Student: Which surface does this minibinder cover?

Tutor: A face of strands and adjoining loops on the bacterial small ribosomal subunit protein uS17, where valines lie among arginines, lysines and histidines. All structures and binding effects here are predictions, not experimental findings.

Student: The target sequence is: MKKVKIGRVVSDRMEKTIVVRVEEPKLHPRYRKHIRRHSKFHAHDPREEAHAGDLVKIEESRPLSRMKRWRLVEVIERAEEKR

The starting binder is: GPKDPGRKLSKKVKRRARRAVRDILRHVRQGAKELGQLLKALLKKHGISYDDLVAFWVQNDDFSNEEEDQLAAVFVAYNQMLRAQ

The two are predicted to dock like this:
Amino acid sequence: MKKVKIGRVVSDRMEKTIVVRVEEPKLHPRYRKHIRRHSKFHAHDPREEAHAGDLVKIEESRPLSRMKRWRLVEVIERAEEKR
Amino acid sequence: GPKDPGRKLSKKVKRRARRAVRDILRHVRQGAKELGQLLKALLKKHGISYDDLVAFWVQNDDFSNEEEDQLAAVFVAYNQMLRAQ
């Protein structure tokens, strides 16, 4: 069963690798209150399609390296370019 | 790839990264503009590479939500600045 995540690209400087920041609700175990949590994931982007600011979907994949266990599925929304 | 973000960082690099992050956050809270240029200057000031700073940030989860939002904005701005060049 493949896990998927949606998040924002925060770094695209690495060769064929992006860093994606994902916000997930987490239930506080003591107060049963949802709190915001952010996780950072490395995803394989072999065609270098995603850029910083883009909203992307990533999915769990076979490890490509020790820390790269995700791959880019699609760019959902392009960041607005600043000129 | 050549700069595995999960790589072990030396104590010296971690110390420089922590100082750089605190300096970044201070400037942002004081209303700094041009966040990409800010990061460029502070990388030089603290003698730390972008790749090491990003690795430090990814490996460290003891930042507040506000700090995480601010750092993410700085990294996005820096990456977008470099792409535009």

Taking residues as the binder's unless marked as the target's, Tyr50 in helix 3 hydrogen-bonds to target Ser11 and rests against target Arg13. Which is predicted to bind more tightly, p.Tyr50His or the start?

Tutor: The start, by far, so it remains the incumbent, our best design so far. The variant has no reliable pose; perhaps the shorter histidine cannot reach target Ser11.

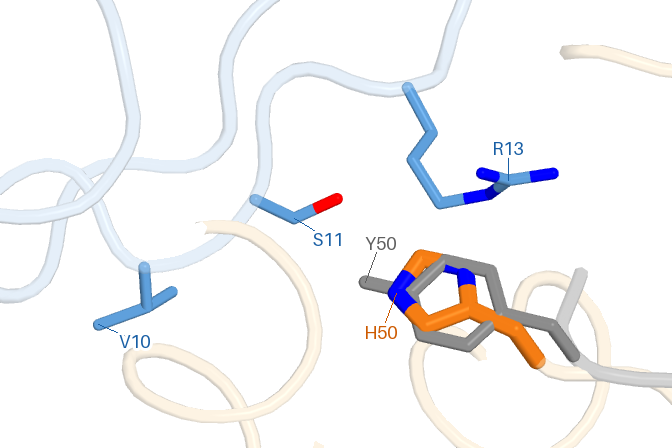
Replacement p.Tyr50His, old side chain gray and new orange, with target Val10, Ser11 and Arg13 in blue. Each close-up shows one of several predicted models, with close polar atoms joined by dashes; the text follows the consensus of the predictions, so the two can differ.

Student: Loop residue Pro5 touches target Met14 and His42. Is p.Pro5Ala + p.Tyr50His going to bind worse?

Tutor: Yes, far worse, by prediction. Its placement is uncertain, and since p.Tyr50His already hurts alone, the alanine's effect is unclear.

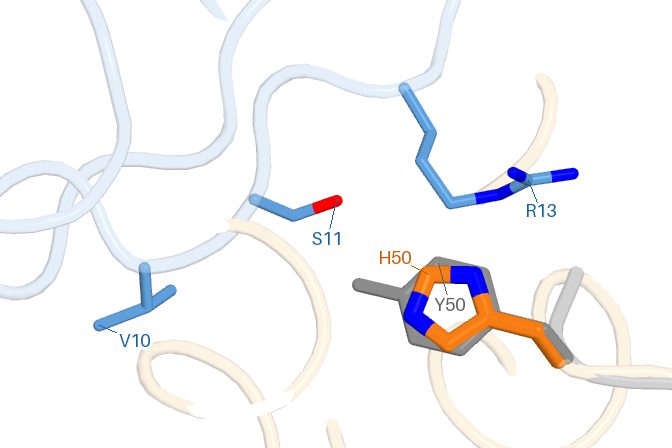
Replacement p.Tyr50His beside target Val10, Ser11 and Arg13.

Student: Val54 in helix 3 grazes target Val19. Would p.Val54Ile hurt binding?

Tutor: No, no real effect is predicted, and the incumbent stays. Isoleucine reaches target Ser11, while Asn65 and Glu68 engage target His38, apparently without net benefit.

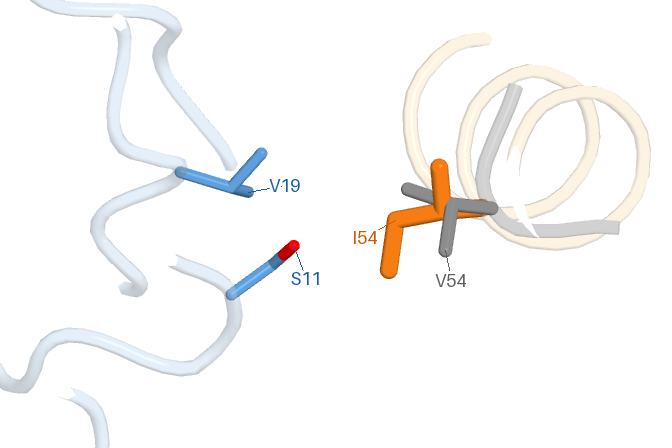
Replacement p.Val54Ile with target Ser11 and Val19.

Student: In helix 4, Ala72 touches target Arg21, and Arg83 lies against target His51, hydrogen-bonding to it. Is p.Ala72Gly + p.Arg83Tyr worse than the incumbent?

Tutor: Yes, it is predicted to be much worse, with no dependable pose. Glycine may loosen the helix and tyrosine removes a charge, but neither is isolated.

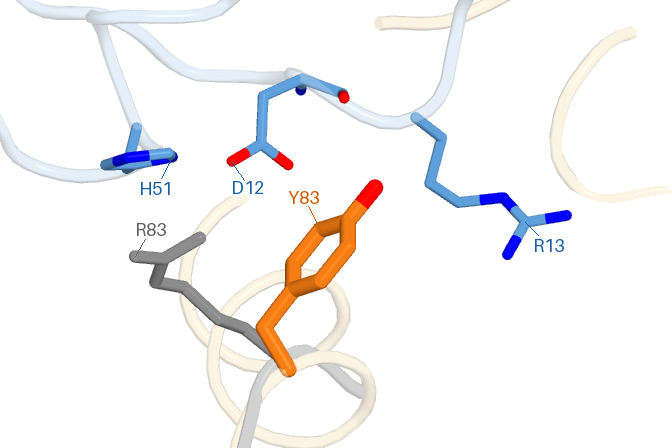
Replacement p.Arg83Tyr near target Asp12, Arg13 and His51.

Student: Loop residues Lys3 and Asp4 brush target Met14 and Met67, respectively. Any binding penalty from p.Lys3Gly + p.Asp4Pro?

Tutor: None; it's a large predicted bonus, and this becomes the incumbent. Neither new residue holds a steady contact, though Asn79 gains a hydrogen bond to target Arg13's backbone. The contacts explain little; the pair may reshape the loop.

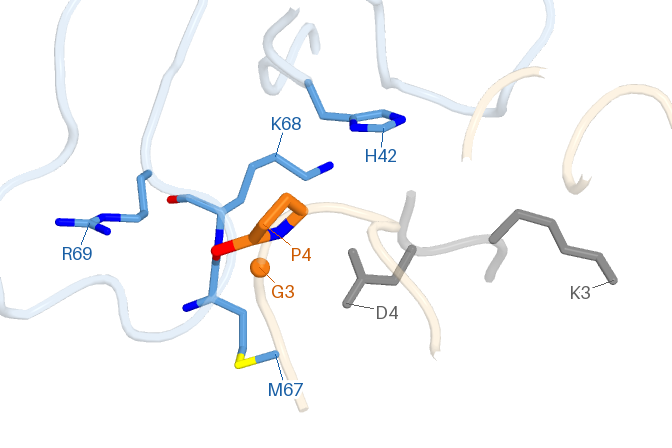
Replacements p.Lys3Gly + p.Asp4Pro with target His42, Met67, Lys68 and Arg69.

Student: Ala72 still touches target Arg21. Which should bind more tightly, p.Ala72Phe or the incumbent?

Tutor: The incumbent is predicted to. Phenylalanine spreads across target Arg8, Val10 and Arg21, and Phe75 reaches target Val10, so the contacts don't explain the loss.

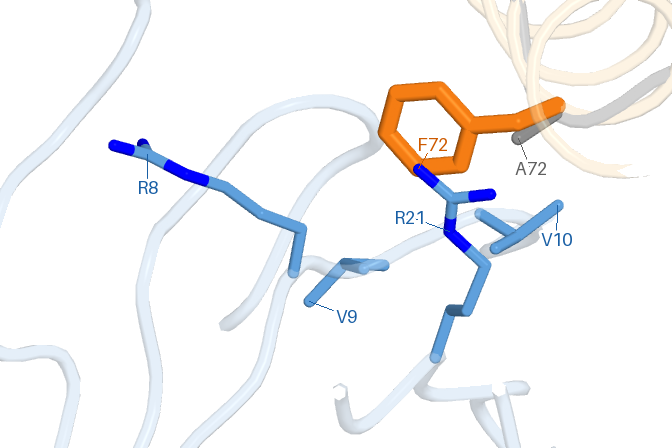
Replacement p.Ala72Phe beside target Arg8, Val10 and Arg21.

Student: Trp57 in helix 3 covers target Val10, Arg21 and Lys40, with a backbone hydrogen bond to that lysine. Leu82 in helix 4 meets target Arg13. Is p.Trp57Tyr + p.Leu82Met going to bind worse?

Tutor: Yes, far worse in the prediction, with no settled pose. A smaller ring and a more flexible side chain might loosen packing here, but their effects are inseparable.

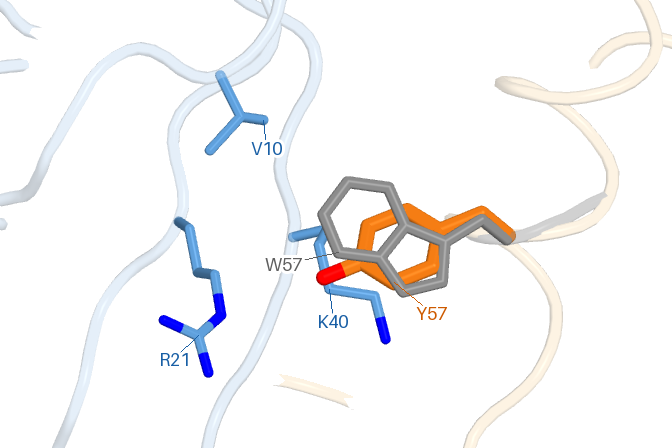
Replacement p.Trp57Tyr with target Val10, Arg21 and Lys40.

Student: Pro5 now rests on target His42, while His27 in helix 1 has no lasting target contact. Would p.Pro5Ala + p.His27Leu + p.Trp57Tyr hurt?

Tutor: Yes, it's predicted to hurt greatly, leaving the placement uncertain. Both this design and the previous one contain Tyr57, but neither tests it alone.

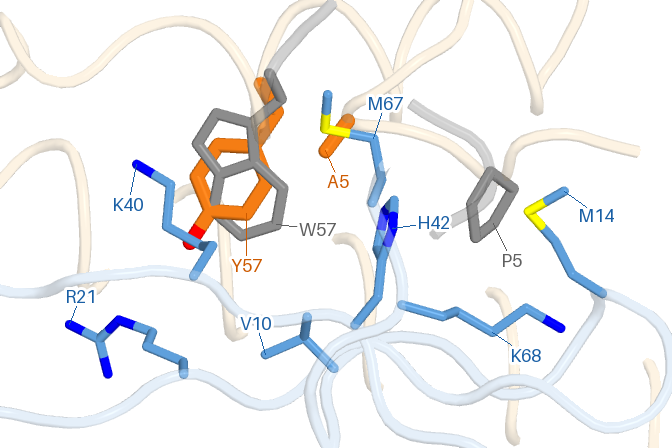
Replacements p.Pro5Ala + p.Trp57Tyr near target Val10, Met14, Arg21, Lys40 and His42.

Student: Tyr50 contacts target Ser11 and Arg13, Val54 skims target Ser11 and Val19, and Ala72 meets target Arg21. Is p.Tyr50His + p.Val54Ile + p.Ala72Phe worse than the incumbent?

Tutor: No, it is predicted to be better, and all three carry forward. His50 lies against target Arg13, Ile54 against target Val19, and Phe72 across target Arg8, Val10 and Arg21. Asn79 trades its bond to target Arg13's backbone for one to target Ser11, possibly standing in for the tyrosine. None helps alone in earlier designs, suggesting they depend on their surroundings.

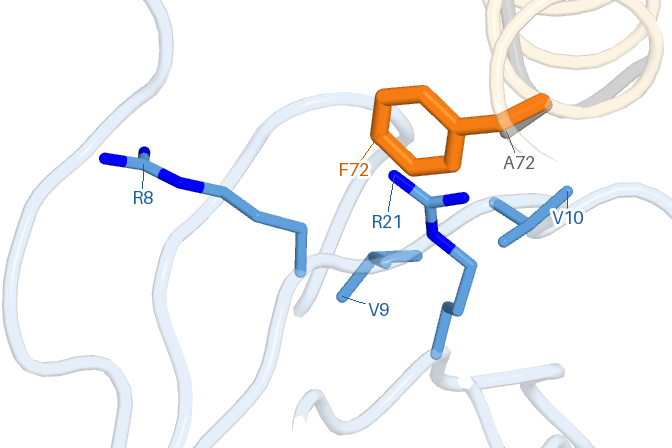
Replacement p.Ala72Phe with target Arg8, Val10 and Arg21.

Student: Trp57 still covers target Val10, Arg21 and Lys40. Any penalty from p.Trp57Tyr alone?

Tutor: None; it's a predicted bonus, giving a new incumbent. Tyrosine keeps the contacts with target Val10 and Lys40 but releases target Arg21, which forms a salt bridge with Glu68. With Phe72 already against that arginine, the smaller ring may make room for the charge pair.

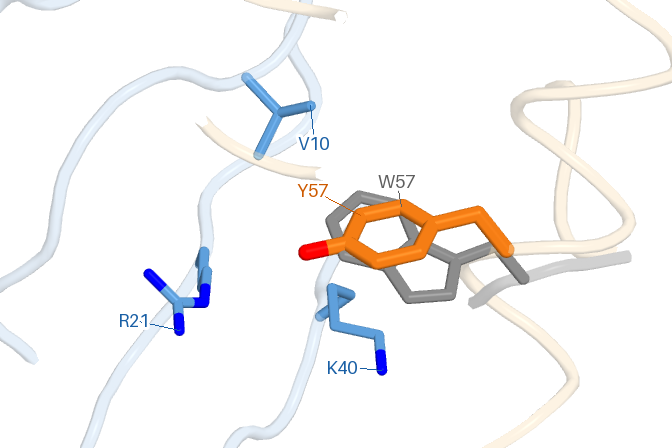
Replacement p.Trp57Tyr beside target Val10, Arg21 and Lys40.

Student: Pro4 has no steady target partner, and Tyr57 touches target Val10 and Lys40. Which should bind more tightly, p.Pro4Ala + p.Tyr57Trp or the incumbent?

Tutor: The incumbent, by a wide predicted margin. Tryptophan reclaims target Arg21, and Glu68 loses that bridge. This fits the crowding idea, though losing the proline may contribute.

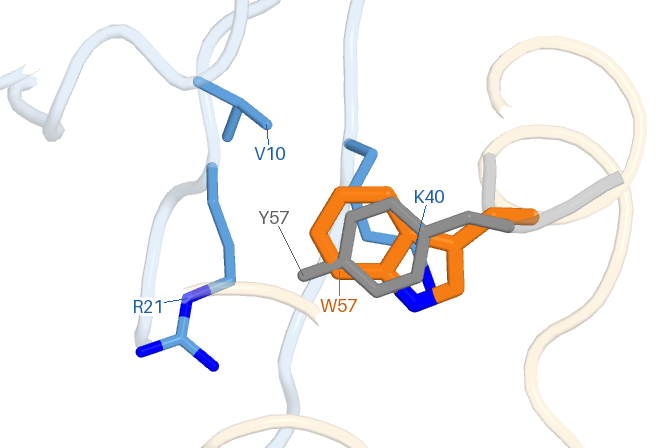
Replacement p.Tyr57Trp with target Val10, Arg21 and Lys40.

Student: Loop residue Asn60 makes a backbone hydrogen bond to target Lys40, and Leu82 touches target Arg13. Arg83 holds target His51 and now pairs with target Glu81. Is p.Asn60Thr + p.Leu82Val + p.Arg83Trp going to bind worse?

Tutor: Yes, far worse, as modelled. Threonine keeps the backbone bond and tryptophan holds target His51, but the salt bridge goes and valine scarcely reaches target Arg13. Either loss could matter.

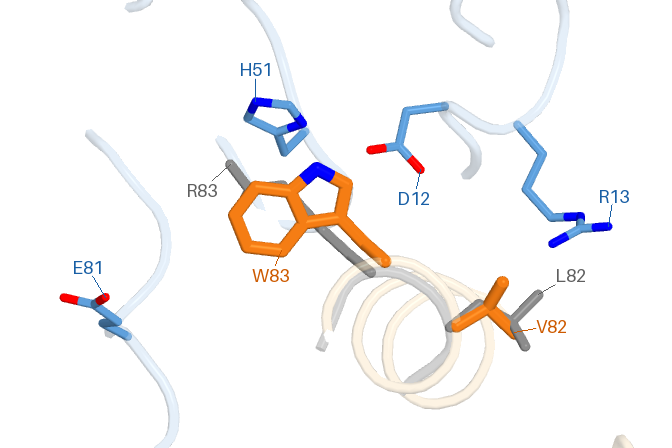
Replacements p.Leu82Val + p.Arg83Trp near target Asp12, Arg13, His51 and Glu81.

Student: Asp69 in helix 4 forms a salt bridge with target Arg21, which Phe72 covers along with target Arg8 and Val10. Would p.Asp69Thr + p.Phe72His hurt?

Tutor: Yes, it's predicted to hurt badly, and no trustworthy pose emerges. Losing the negative charge, the nonpolar ring or both may be responsible.

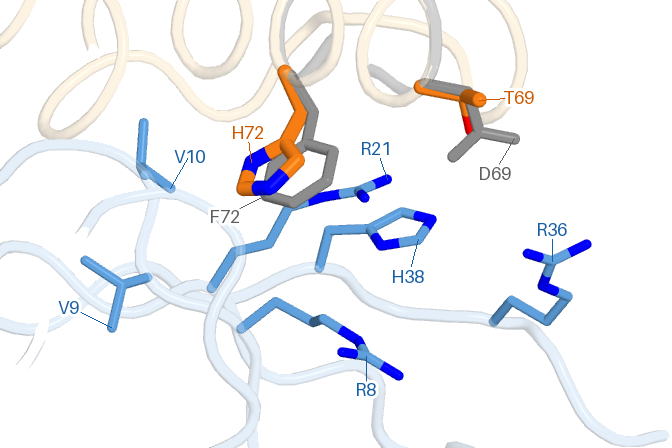
Replacements p.Asp69Thr + p.Phe72His with target Arg8, Val10, Arg21 and Arg36.

Student: Loop residue Asp61 grazes target Arg37 and Lys40. Glu68 in helix 4 bridges target Arg21 and Lys40 and touches target His38. Is p.Asp61Pro + p.Glu68Leu worse than the incumbent?

Tutor: Yes, it is computed to be much worse, with no clear placement. Removing two acids beside a positive patch is plausibly costly, and proline might also distort the loop.

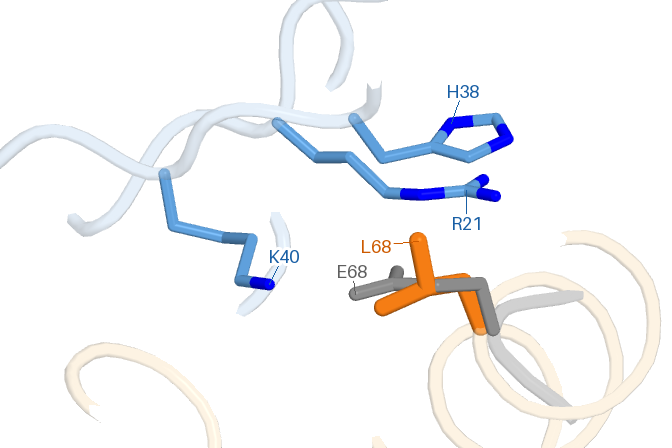
Replacement p.Glu68Leu beside target Arg21, His38 and Lys40.

Student: Arg83 engages target His51 and Glu81. Any penalty from p.Arg83His?

Tutor: Yes, a predicted penalty. Histidine instead touches and hydrogen-bonds to target Asp12. Shorter and mostly uncharged, it probably cannot replace arginine's reach and salt bridge.

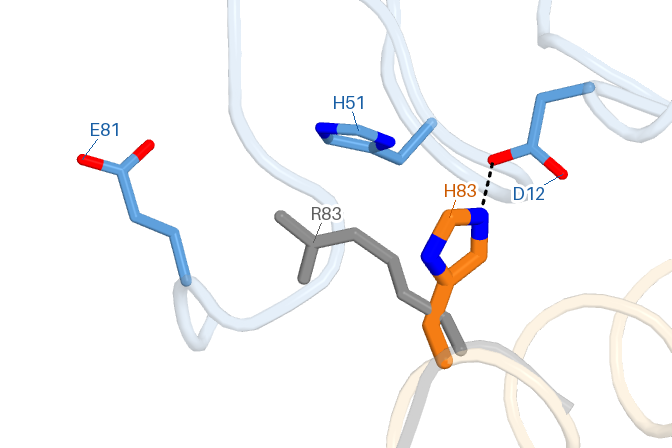
Replacement p.Arg83His with target Asp12, His51 and Glu81.

Student: Gly1 in the opening loop has no stable target contact, Asp69 pairs with target Arg21, and Tyr78 in helix 4 brushes target Arg13. Which should bind more tightly, p.Gly1Tyr + p.Asp69Tyr + p.Tyr78Gly or the incumbent?

Tutor: Predictions strongly favor the incumbent; the variant cannot be placed reliably. The missing acid or a helix weakened by glycine could explain it.

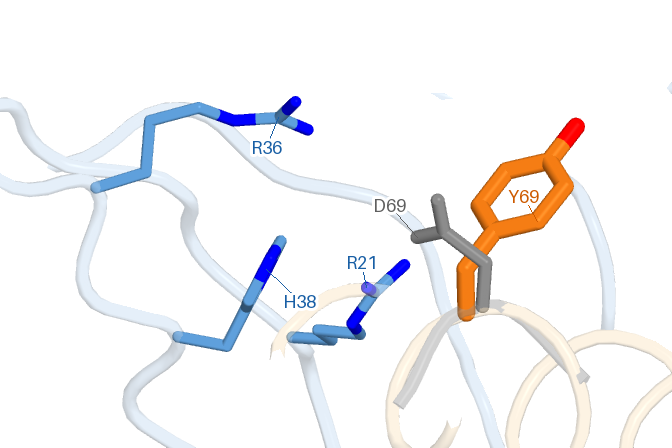
Replacement p.Asp69Tyr near target Arg21, Arg36 and His38.

Student: Which design is best overall?

Tutor: The one carrying p.Lys3Gly + p.Asp4Pro + p.Tyr50His + p.Val54Ile + p.Trp57Tyr + p.Ala72Phe, predicted to bind far better than the start, with a confidently modelled interface.

Its sequence is: GPGPPGRKLSKKVKRRARRAVRDILRHVRQGAKELGQLLKALLKKHGISHDDLIAFYVQNDDFSNEEEDQLFAVFVAYNQMLRAQ

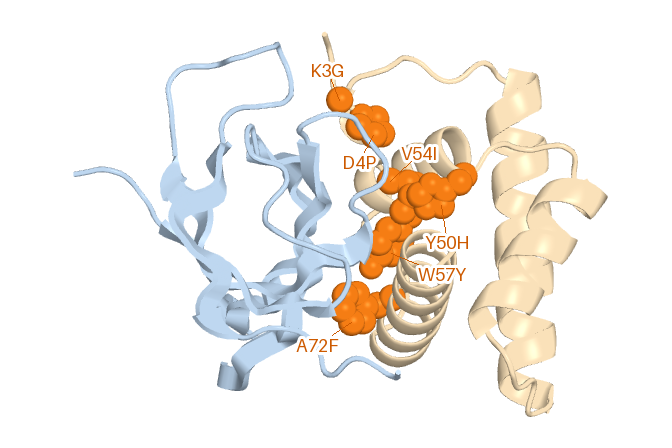
The final complex, target pale blue and binder pale orange, with side chains that differ from the start as orange spheres.

Student: What does this target want from a binder?

Tutor: The predictions favor acids at binder positions 68 and 69, facing the target's Arg21 and Lys40 patch, and a long, positive Arg83 for target His51 and Glu81. Over target Val10 they favor the rings of Tyr57 and Phe72, in the company of His50 and Ile54. Leu82 supplies nonpolar packing against target Arg13, while Asn60, Asn79 and Gln80 provide hydrogen bonds. Gly3 with Pro4 is favored despite making no steady contact.

Designs that remove those charges or put glycine in helix 4 are disfavored, though mostly in combinations that obscure the cause. Avoid assuming that extra contacts help, or that a replacement works everywhere: His50 and Phe72 each lower predicted binding when introduced alone.